The surface that the binder covers is made of helices and a short connecting loop. One helix presents leucines interspersed with polar side chains, and beside it lies a mostly nonpolar stretch with backbone groups open to hydrogen bonding. This surface belongs to an anti-sigma factor antagonist from Streptomycetaceae, and the binder is a nanobody of 112 residues. All the structures and binding effects described here are computed, and none has been measured.

Target sequence: MVIQGASGYGNGDADGQRFSVSVRPGVETVVVALSGELDHDTAAPLRDALEEAVSSGARRVLADCTGLSFCDSTGLNALLQARLAAEGTGARLELAALQPVVARMFQIAGADEVFRTYESLDEALAQD

Starting nanobody: EVQLVESGGGLVQAGGSLRLSCVASGITSNMEFAAWYRQPPGNERDWVATIVGDFTLYADSVKGRFTVSRDNAKNTLYLQMNSLEPEDTATYYCWDLQAAIWGQGTLVTVSS

Modelled complex:
């Protein structure tokens, strides 16, 4: 299932979309694939996808950041809000496959010390 | 022109406290996304603490002893440093995450 603030899937809806999220359901782990640019203006699909994942009973939400090409400080704030919301339901939010430019911003802000991160989605999924 | 000016550094005995300030001028930012770093003598800059919106993040080495805060009306970021140790000796810099700029730094020396 794809949750979009500005659609990246579907015919004829590409030009205004900067960020989208697709949800891969699972039993205890739900993968949320991030695509595009995350900032203050594009964060709604992330919040919506997290709410759907935790409402489905997920105990672990993995954000696949392979497609996350940009995340500024306001995007980081959105991820921190998502982490807090997941913790409020007893779930945890973890990140996988941060692109170098985004990982650098995380390091500058110290966010790499507060999120559990993995080099790849496969590595993250191997952690049970 | 955009500038960040740190102040409040000085010499303090171990166990003491200092409060650092970082005032932003020429910026419309209210220091909502800002960080403190420190550079010990002869070493690289190390992250200390960050404000990101309503969140505060701390390096493990300062957690429980340092508190970052801001005063939006004064466009000022603060770092309250308690229970200071000689290892906290460094030049402290503020960084505005949104404007991607550094201040000039303020020196803190903690004597044993």
């Amino acid at each position: 299932m794809v949750i979009q603030g500005a659609s990246g899937y579907g015919n004829g809806d590409a030009d205004g979309q900067r960020f989208s999220v697709s949800v891969r359901p699972g039993v205890e782990t739900v993968v949320v694939a991030l695509s595009g640019e995350l900032d203050h203006d594009t964060a709604a699909p992330l919040r919506d996808a997290l709410e759907e994942a935790v409402s489905s009973g997920a105990r672990r939400v993995l954000a696949d950041c392979t497609g996350l090409s940009f995340c500024d400080s306001t995007g980081l704030n959105a991820l921190l809000q998502a982490r807090l919301a997941a913790e409020g339901t007893g779930a945890r939010l973890e990140l996988a496959a941060l692109q170098p430019v985004v990982a650098r911003m995380f390091q500058i802000a110290g966010a790499d010390e507060v999120f559990r991160t993995y080099e790849s989605l496969d590595e993250a999924l191997a952690q049970d | 022109e955009v500038q960040l000016v740190e102040s409040g550094g000085g010499l303090v005995q171990a166990g003491g406290s200092l409060r650092l300030s970082c005032v932003a001028s020429g910026i419309t930012s209210n220091m909502e996304f800002a960080a403190w770093y420190r550079q010990p003598p002869g070493n690289e800059r190390d992250w200390v603490a960050t404000i990101v919106g309503d969140f505060t993040l701390y390096a493990d080495s300062v957690k429980g002893r340092f508190t970052v805060s801001r005063d939006n009306a004064k466009n000022t970021l603060y770092l309250q440093m308690n229970s200071l140790e000689p290892e906290d000796t460094a030049t402290y810099y503020c960084w505005d995450l949104q404007a991607a700029i550094w201040g000039q730094g303020t020196l803190v020396t903690v004597s044993s």

Residues are numbered sequentially along each chain, without an antibody numbering scheme. Every replacement is made in the binder, either in its framework or in its recognition loops, CDR1 to CDR3. Each round begins from the best design so far, called the incumbent, and is judged against it.

## Round 1: Position 50

Threonine 50, in CDR2, is changed to isoleucine. The threonine forms a hydrogen bond to the backbone of target Ala109. For this replacement, the model expects binding to fall sharply. No reliable pose emerges. Isoleucine is larger and has no hydroxyl, so it probably both crowds the site and leaves the target backbone without a partner.

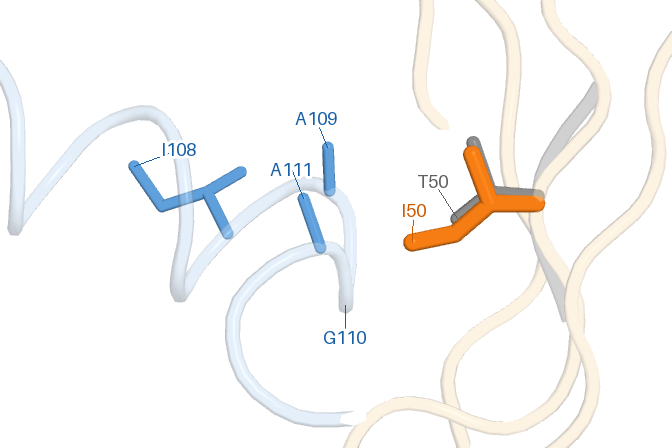
Threonine 50 to isoleucine, overlaid on the earlier pose, with the old side chain gray, the new one orange, and target residues Ile108 to Ala111 blue. Here and below, any dashes link polar atoms that lie close in one sampled model; the discussion ignores those that don't recur across predictions.

## Round 2: Position 57

Leucine 57, a CDR2 residue resting on target Val114, is changed to aspartate. With aspartate in place, the target is predicted to be engaged far worse than by the incumbent. The binder cannot be placed with confidence. A charged group is costly to bury against valine, and it likely makes a poor substitute for the fitted hydrocarbon of leucine.

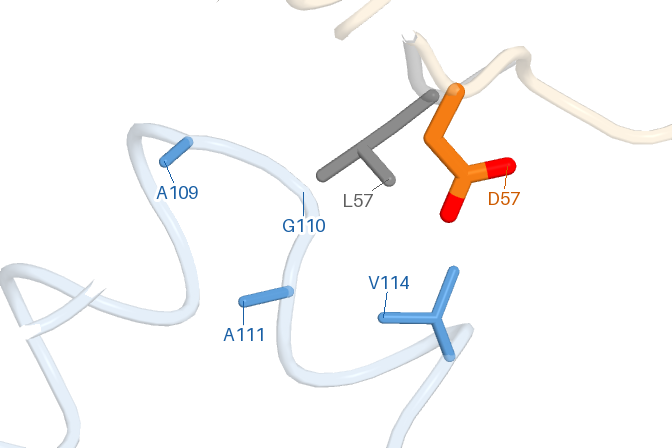
Leucine 57 to aspartate, overlaid on the earlier pose beside target Ala109, Gly110, Ala111 and Val114.

## Round 3: Positions 33 and 57

Phenylalanine 33 to tyrosine is combined with leucine 57 to valine. The phenylalanine, in CDR1, lies against target Ser73, Thr74 and Asn77, while the leucine meets target Val114. With this pair, the modelled association seems to deteriorate severely, and the pose becomes uncertain. The added hydroxyl may lack room, or valine may fall short of its partner, but the two effects cannot be separated.

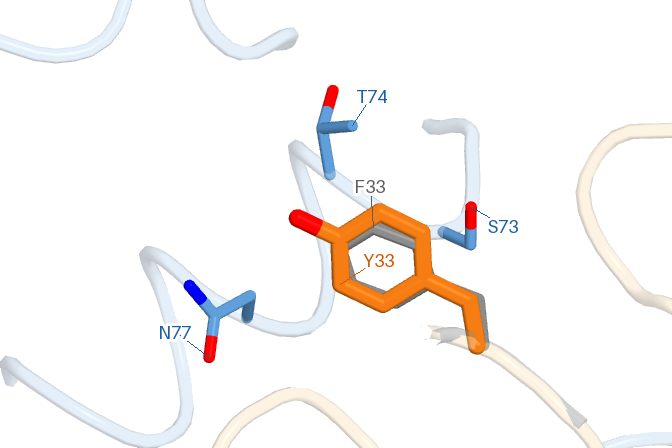
Phenylalanine 33 to tyrosine, overlaid on the earlier pose beside target Ser73, Thr74 and Asn77.

## Round 4: Positions 53 and 55

CDR2 receives glycine 53 to leucine and phenylalanine 55 to isoleucine. The glycine only grazes target Asn77, and the phenylalanine covers target Leu80, Gln81 and Leu84. For these replacements, the model expects binding to rise, and both are carried forward.

Leu53 now rests on target Asn77, and Ile55 retains target Leu80 and Gln81. The binder also gains hydrogen bonds from its Val52 backbone to target Asn77 and from its Asp54 to target Asn77 and Gln81, although its Leu97 leaves target Ser73. The loop appears to sit better on the helix, through either replacement or both.

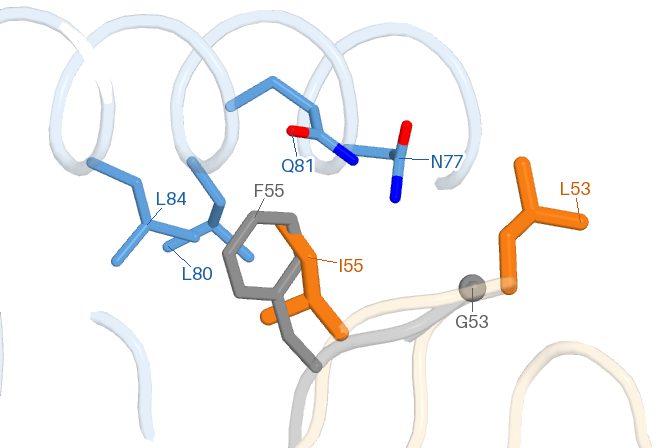
Glycine 53 to leucine and phenylalanine 55 to isoleucine, with target Asn77, Leu80, Gln81 and Leu84.

## Round 5: Position 32

Glutamate 32, a CDR1 residue with no lasting target contact, is changed to aspartate. With the shorter acid in place, the target is predicted to be engaged better than by the incumbent, and the replacement is kept. Asp32 also stays off the target, but binder Leu97 gains contact with target Ile108. Any effect is presumably indirect.

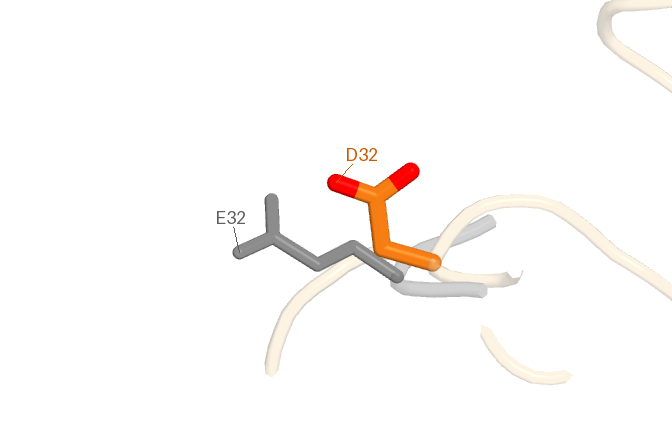
Glutamate 32 to aspartate, with no target residue near enough to draw.

## Round 6: Position 53

Leucine 53, which leans on target Asn77, is changed to alanine. With alanine, the computed association seems to deteriorate. The methyl group hardly reaches that asparagine, and binder Val52 loses target Ser73. This suggests that the reach of leucine helps to seat the loop.

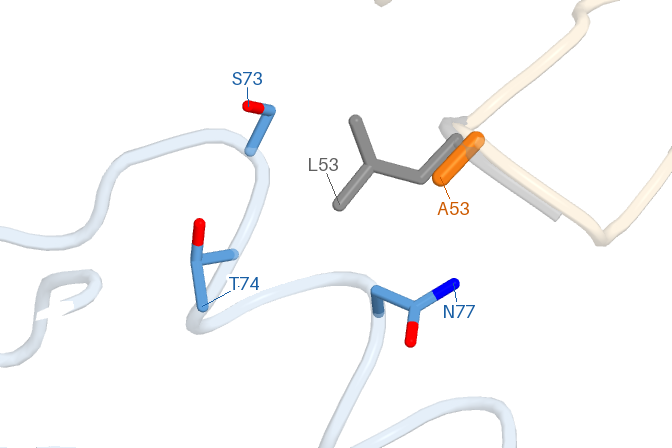
Leucine 53 to alanine, with target Ser73, Thr74 and Asn77.

## Round 7: Positions 52 and 53

Valine 52 to threonine accompanies leucine 53 to isoleucine. The valine, in CDR2, nestles among target Ser73, Leu76, Asn77 and Leu80, with its backbone bonded to the same asparagine that the leucine touches. For this pair, the model expects binding to fall steeply.

Thr52 forms a hydrogen bond to target Asn77 but gives up the valine's packing, and Ile53 makes only glancing contact. Binder Phe33 also loses target Leu76, Met105 and Ala109. A hydroxyl may be ill suited beside the target's leucines, though the altered branching at position 53 could also be responsible.

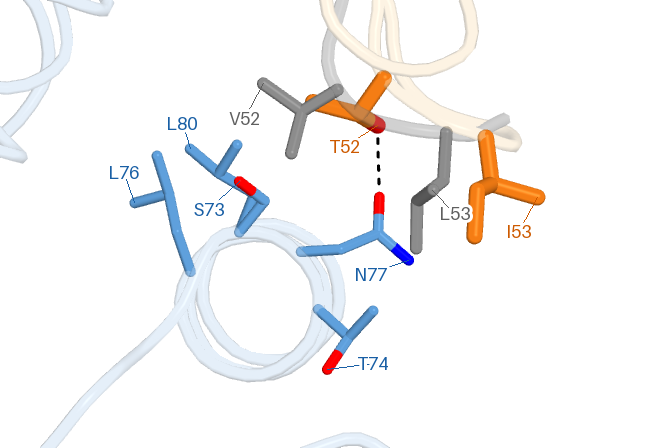
Valine 52 to threonine and leucine 53 to isoleucine, with target Ser73, Leu76, Asn77 and Leu80.

## Round 8: Position 57

Leucine 57, now touching target Leu80 and Val114, is changed to tyrosine. With tyrosine in place, predicted engagement is far worse than with the incumbent. The ring keeps both partners, adds target Ala109, Gly110 and Ala111, and forms a hydrogen bond to the Ala109 backbone. However, binder Leu97 loses target Ile108 and Ala109. The larger residue seems to gain its contacts by displacing another part of the interface.

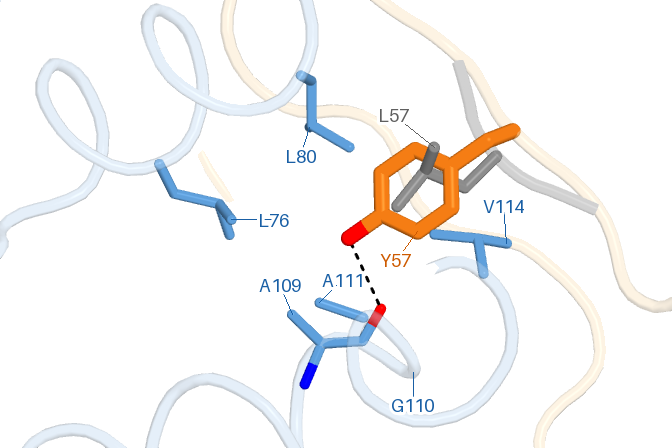
Leucine 57 to tyrosine, with target Leu80, Ala109, Gly110, Ala111 and Val114.

## Round 9: Positions 50 and 97

Threonine 50 to glutamate is paired with leucine 97 to isoleucine. The threonine touches and bonds to target Ala109, and the leucine, in CDR3, lies on target Ile108 and Ala109. With both replacements, the modelled association seems to deteriorate greatly, leaving no dependable pose. A long, charged side chain at the threonine's site is a plausible cause, although it is not tested alone.

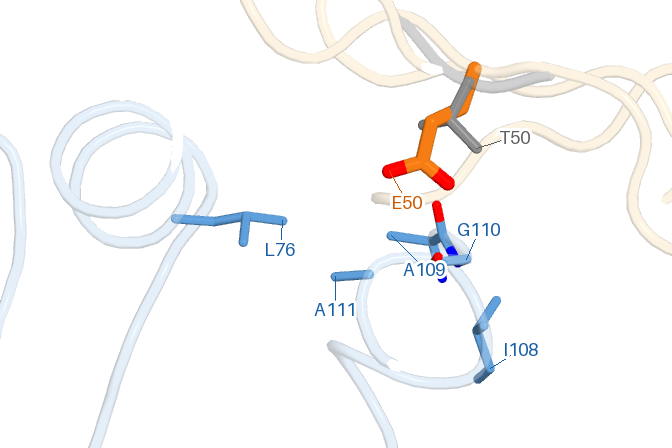
Threonine 50 to glutamate, overlaid on the earlier pose beside target Leu76 and Ile108 to Ala111.

## Round 10: Positions 53 and 57

The replacements are leucine 53 to phenylalanine and leucine 57 to methionine. The first leucine contacts target Asn77, and the second target Leu80 and Val114. For this combination, the model expects a large fall in binding. Both new residues keep those partners, yet binder Phe33 parts from target Leu76, Met105 and Ala109. One or both new shapes may shift how the binder sits.

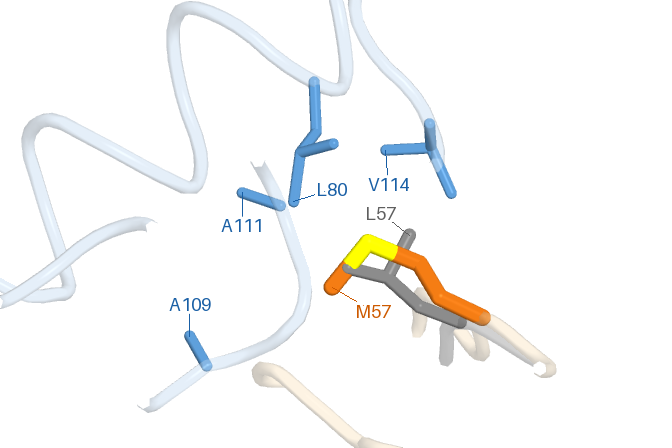
Leucine 57 to methionine, with target Leu80, Ala109, Ala111 and Val114.

## Round 11: Positions 54 and 97

Aspartate 54 to proline joins leucine 97 to valine. The aspartate, in CDR2, forms hydrogen bonds to target Asn77 and Gln81, while the leucine covers target Ile108 and Ala109. With these in place, the target is predicted to be engaged much worse than by the incumbent.

Pro54 loses the hydrogen bonds, and Val97 merely brushes target Met105. Binder Leu53 trades its packing on target Asn77 for a backbone hydrogen bond, and binder Val52 leaves target Leu76 and Leu80. Polar and nonpolar losses may both contribute.

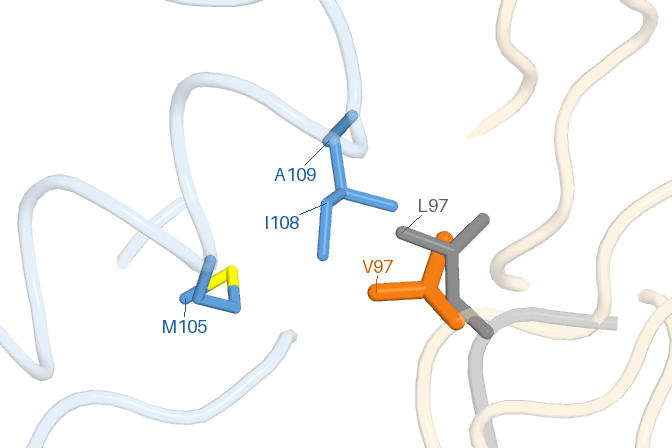
Leucine 97 to valine, with target Met105, Ile108 and Ala109.

## Round 12: Position 52

Valine 52, seated among target Ser73, Leu76, Asn77 and Leu80, is changed to histidine. With histidine, the computed association seems to deteriorate drastically. The model finds no convincing placement. The site probably prefers a compact nonpolar group, which would also fit the earlier result with threonine.

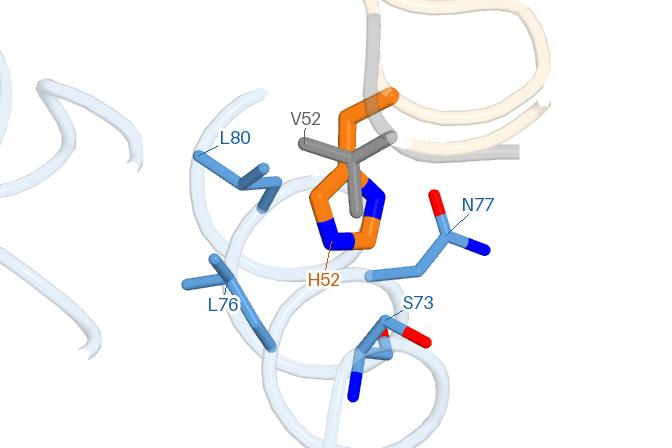
Valine 52 to histidine, with target Ser73, Leu76, Asn77 and Leu80.

## Round 13: Position 100

Alanine 100, in CDR3 and without a persistent target contact, is changed to aspartate. For this replacement, the model expects binding to rise, and the variant becomes the incumbent. Asp100 likewise has no regular partner on the target, so the contacts do not explain the gain.

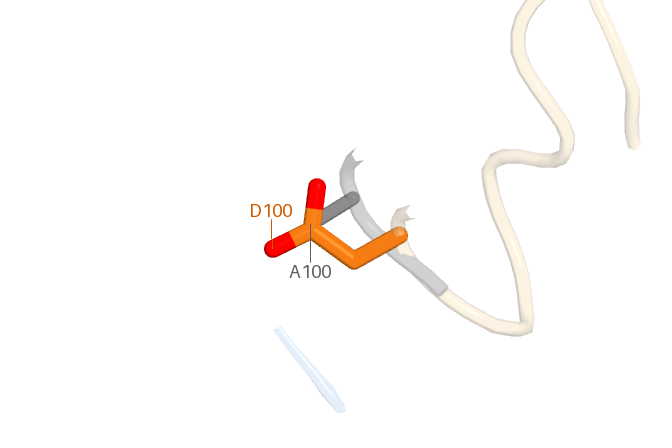
Alanine 100 to aspartate, with no target residue near enough to draw.

## Round 14: Position 50

Threonine 50, still bonded to the backbone of target Ala109, is changed to valine. With valine in place, predicted engagement is far poorer than with the incumbent, and no trustworthy pose results. Valine has nearly the shape of threonine, with a methyl in place of the hydroxyl. The comparison therefore points to the hydrogen bond itself as the feature that matters.

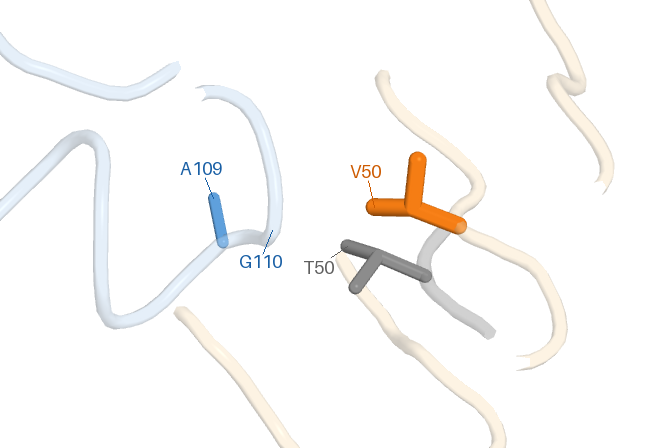
Threonine 50 to valine, with target Ala109 and Gly110.

## Round 15: Position 55

Isoleucine 55, which in the incumbent spans target Leu80, Gln81 and Leu84, is changed to valine. With valine, the modelled association seems to hold at about the same level, and the incumbent is retained. Val55 keeps target Leu80 and Gln81, suggesting that the extra reach to Leu84 adds little.

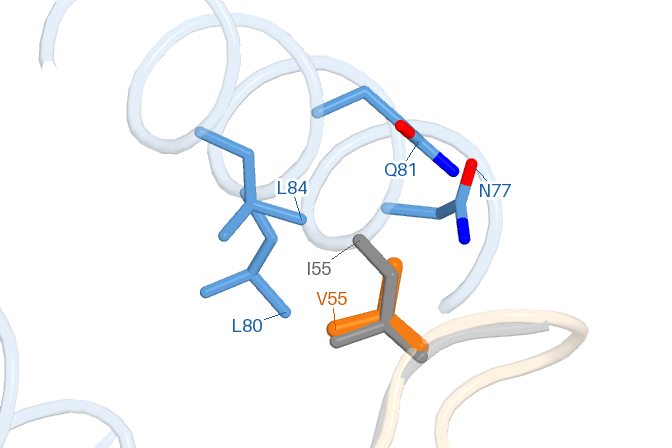
Isoleucine 55 to valine, with target Asn77, Leu80, Gln81 and Leu84.

## Round 16: Position 50

Threonine 50, the hydrogen-bonding partner of target Ala109, is changed to histidine. For this replacement, the model expects binding to fall a long way. The pose is unresolved. Histidine can form hydrogen bonds, but its bulky ring probably cannot do so from where the small hydroxyl sits.

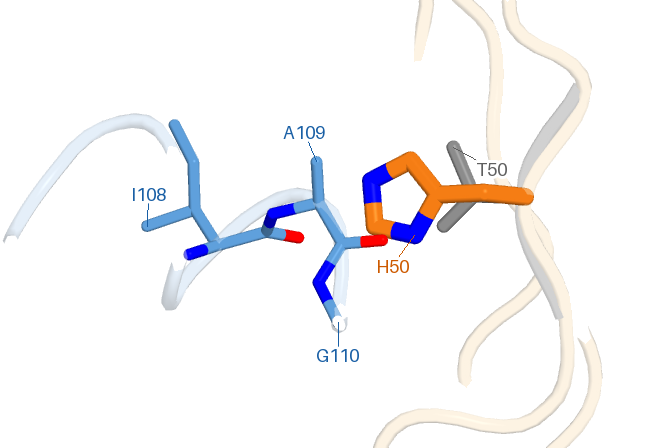
Threonine 50 to histidine, overlaid on the earlier pose beside target Ile108, Ala109 and Gly110.

## Round 17: Positions 33 and 57

Phenylalanine 33 to aspartate is combined with leucine 57 to methionine. The ring contacts target Ser73, Met105 and Ala109, and the leucine contacts target Leu80 and Val114. With this pair in place, the target is predicted to be engaged far worse than by the incumbent.

Asp33 touches and bonds to target Ser73 but loses the ring's nonpolar partners, while Met57 keeps the leucine's contacts. Binder Tyr37 gains a hydrogen bond to the backbone of target Gln107, and binder Val52 loses target Leu76 and Leu80. Removal of the ring is a likely cause, but methionine is never tested alone and may share the responsibility.

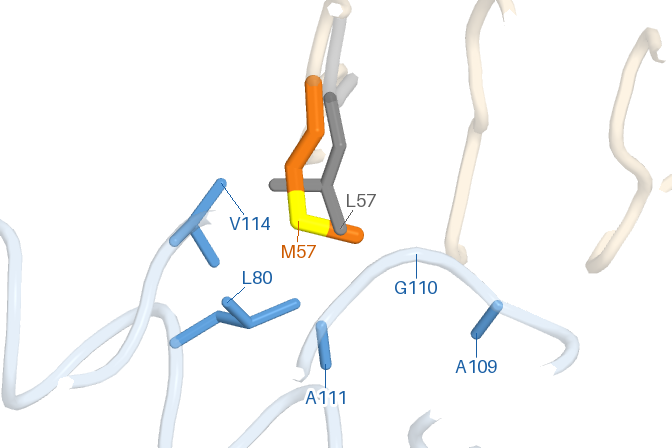
Leucine 57 to methionine, with target Leu80, Ala109, Gly110, Ala111 and Val114.

## The resulting design

The best design is the incumbent from round 13: EVQLVESGGGLVQAGGSLRLSCVASGITSNMDFAAWYRQPPGNERDWVATIVLDITLYADSVKGRFTVSRDNAKNTLYLQMNSLEPEDTATYYCWDLQADIWGQGTLVTVSS

It carries glutamate 32 to aspartate, glycine 53 to leucine, phenylalanine 55 to isoleucine and alanine 100 to aspartate. It is predicted to bind far better than the starting nanobody, and its interface is modelled with confidence.

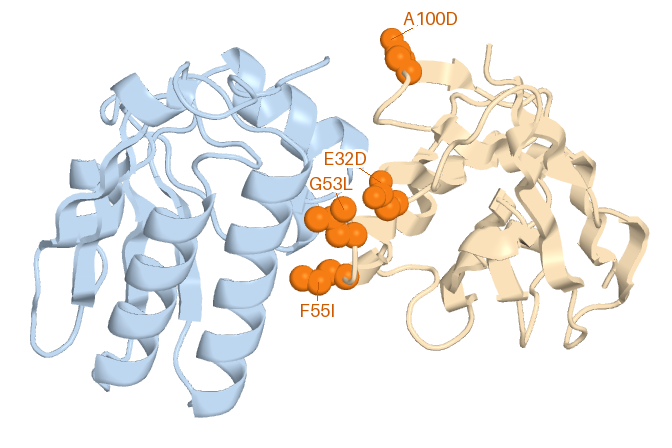
The whole final complex, with the target pale blue, the binder pale orange, and the side chains that differ from the start as orange spheres.

The predictions favor a binder whose CDR2 fits closely along the target helix bearing Asn77, Leu80 and Gln81. On the binder, this means a compact nonpolar valine at 52, leucines at 53 and 57, and a hydrogen-bonding aspartate at 54, with either isoleucine or valine at 55. The clearest preference is for threonine at 50, whose small hydroxyl meets the backbone of target Ala109.

Around that bond, the favored design sets its Phe33 and Leu97 on the nonpolar patch of target Met105, Ile108 and Ala109, although the evidence for these two, as for Asp54, comes from paired replacements. Binder Tyr37, Trp47 and Trp95 complete the interface but are never varied. Aspartates at 32 and 100 are favored without direct contact.

The predictions argue against removing the hydroxyl at 50, placing polar or charged groups at the nonpolar contacts, and introducing rings at 52 or 57. They also discourage gaining a hydrogen bond at the expense of packing elsewhere in the interface.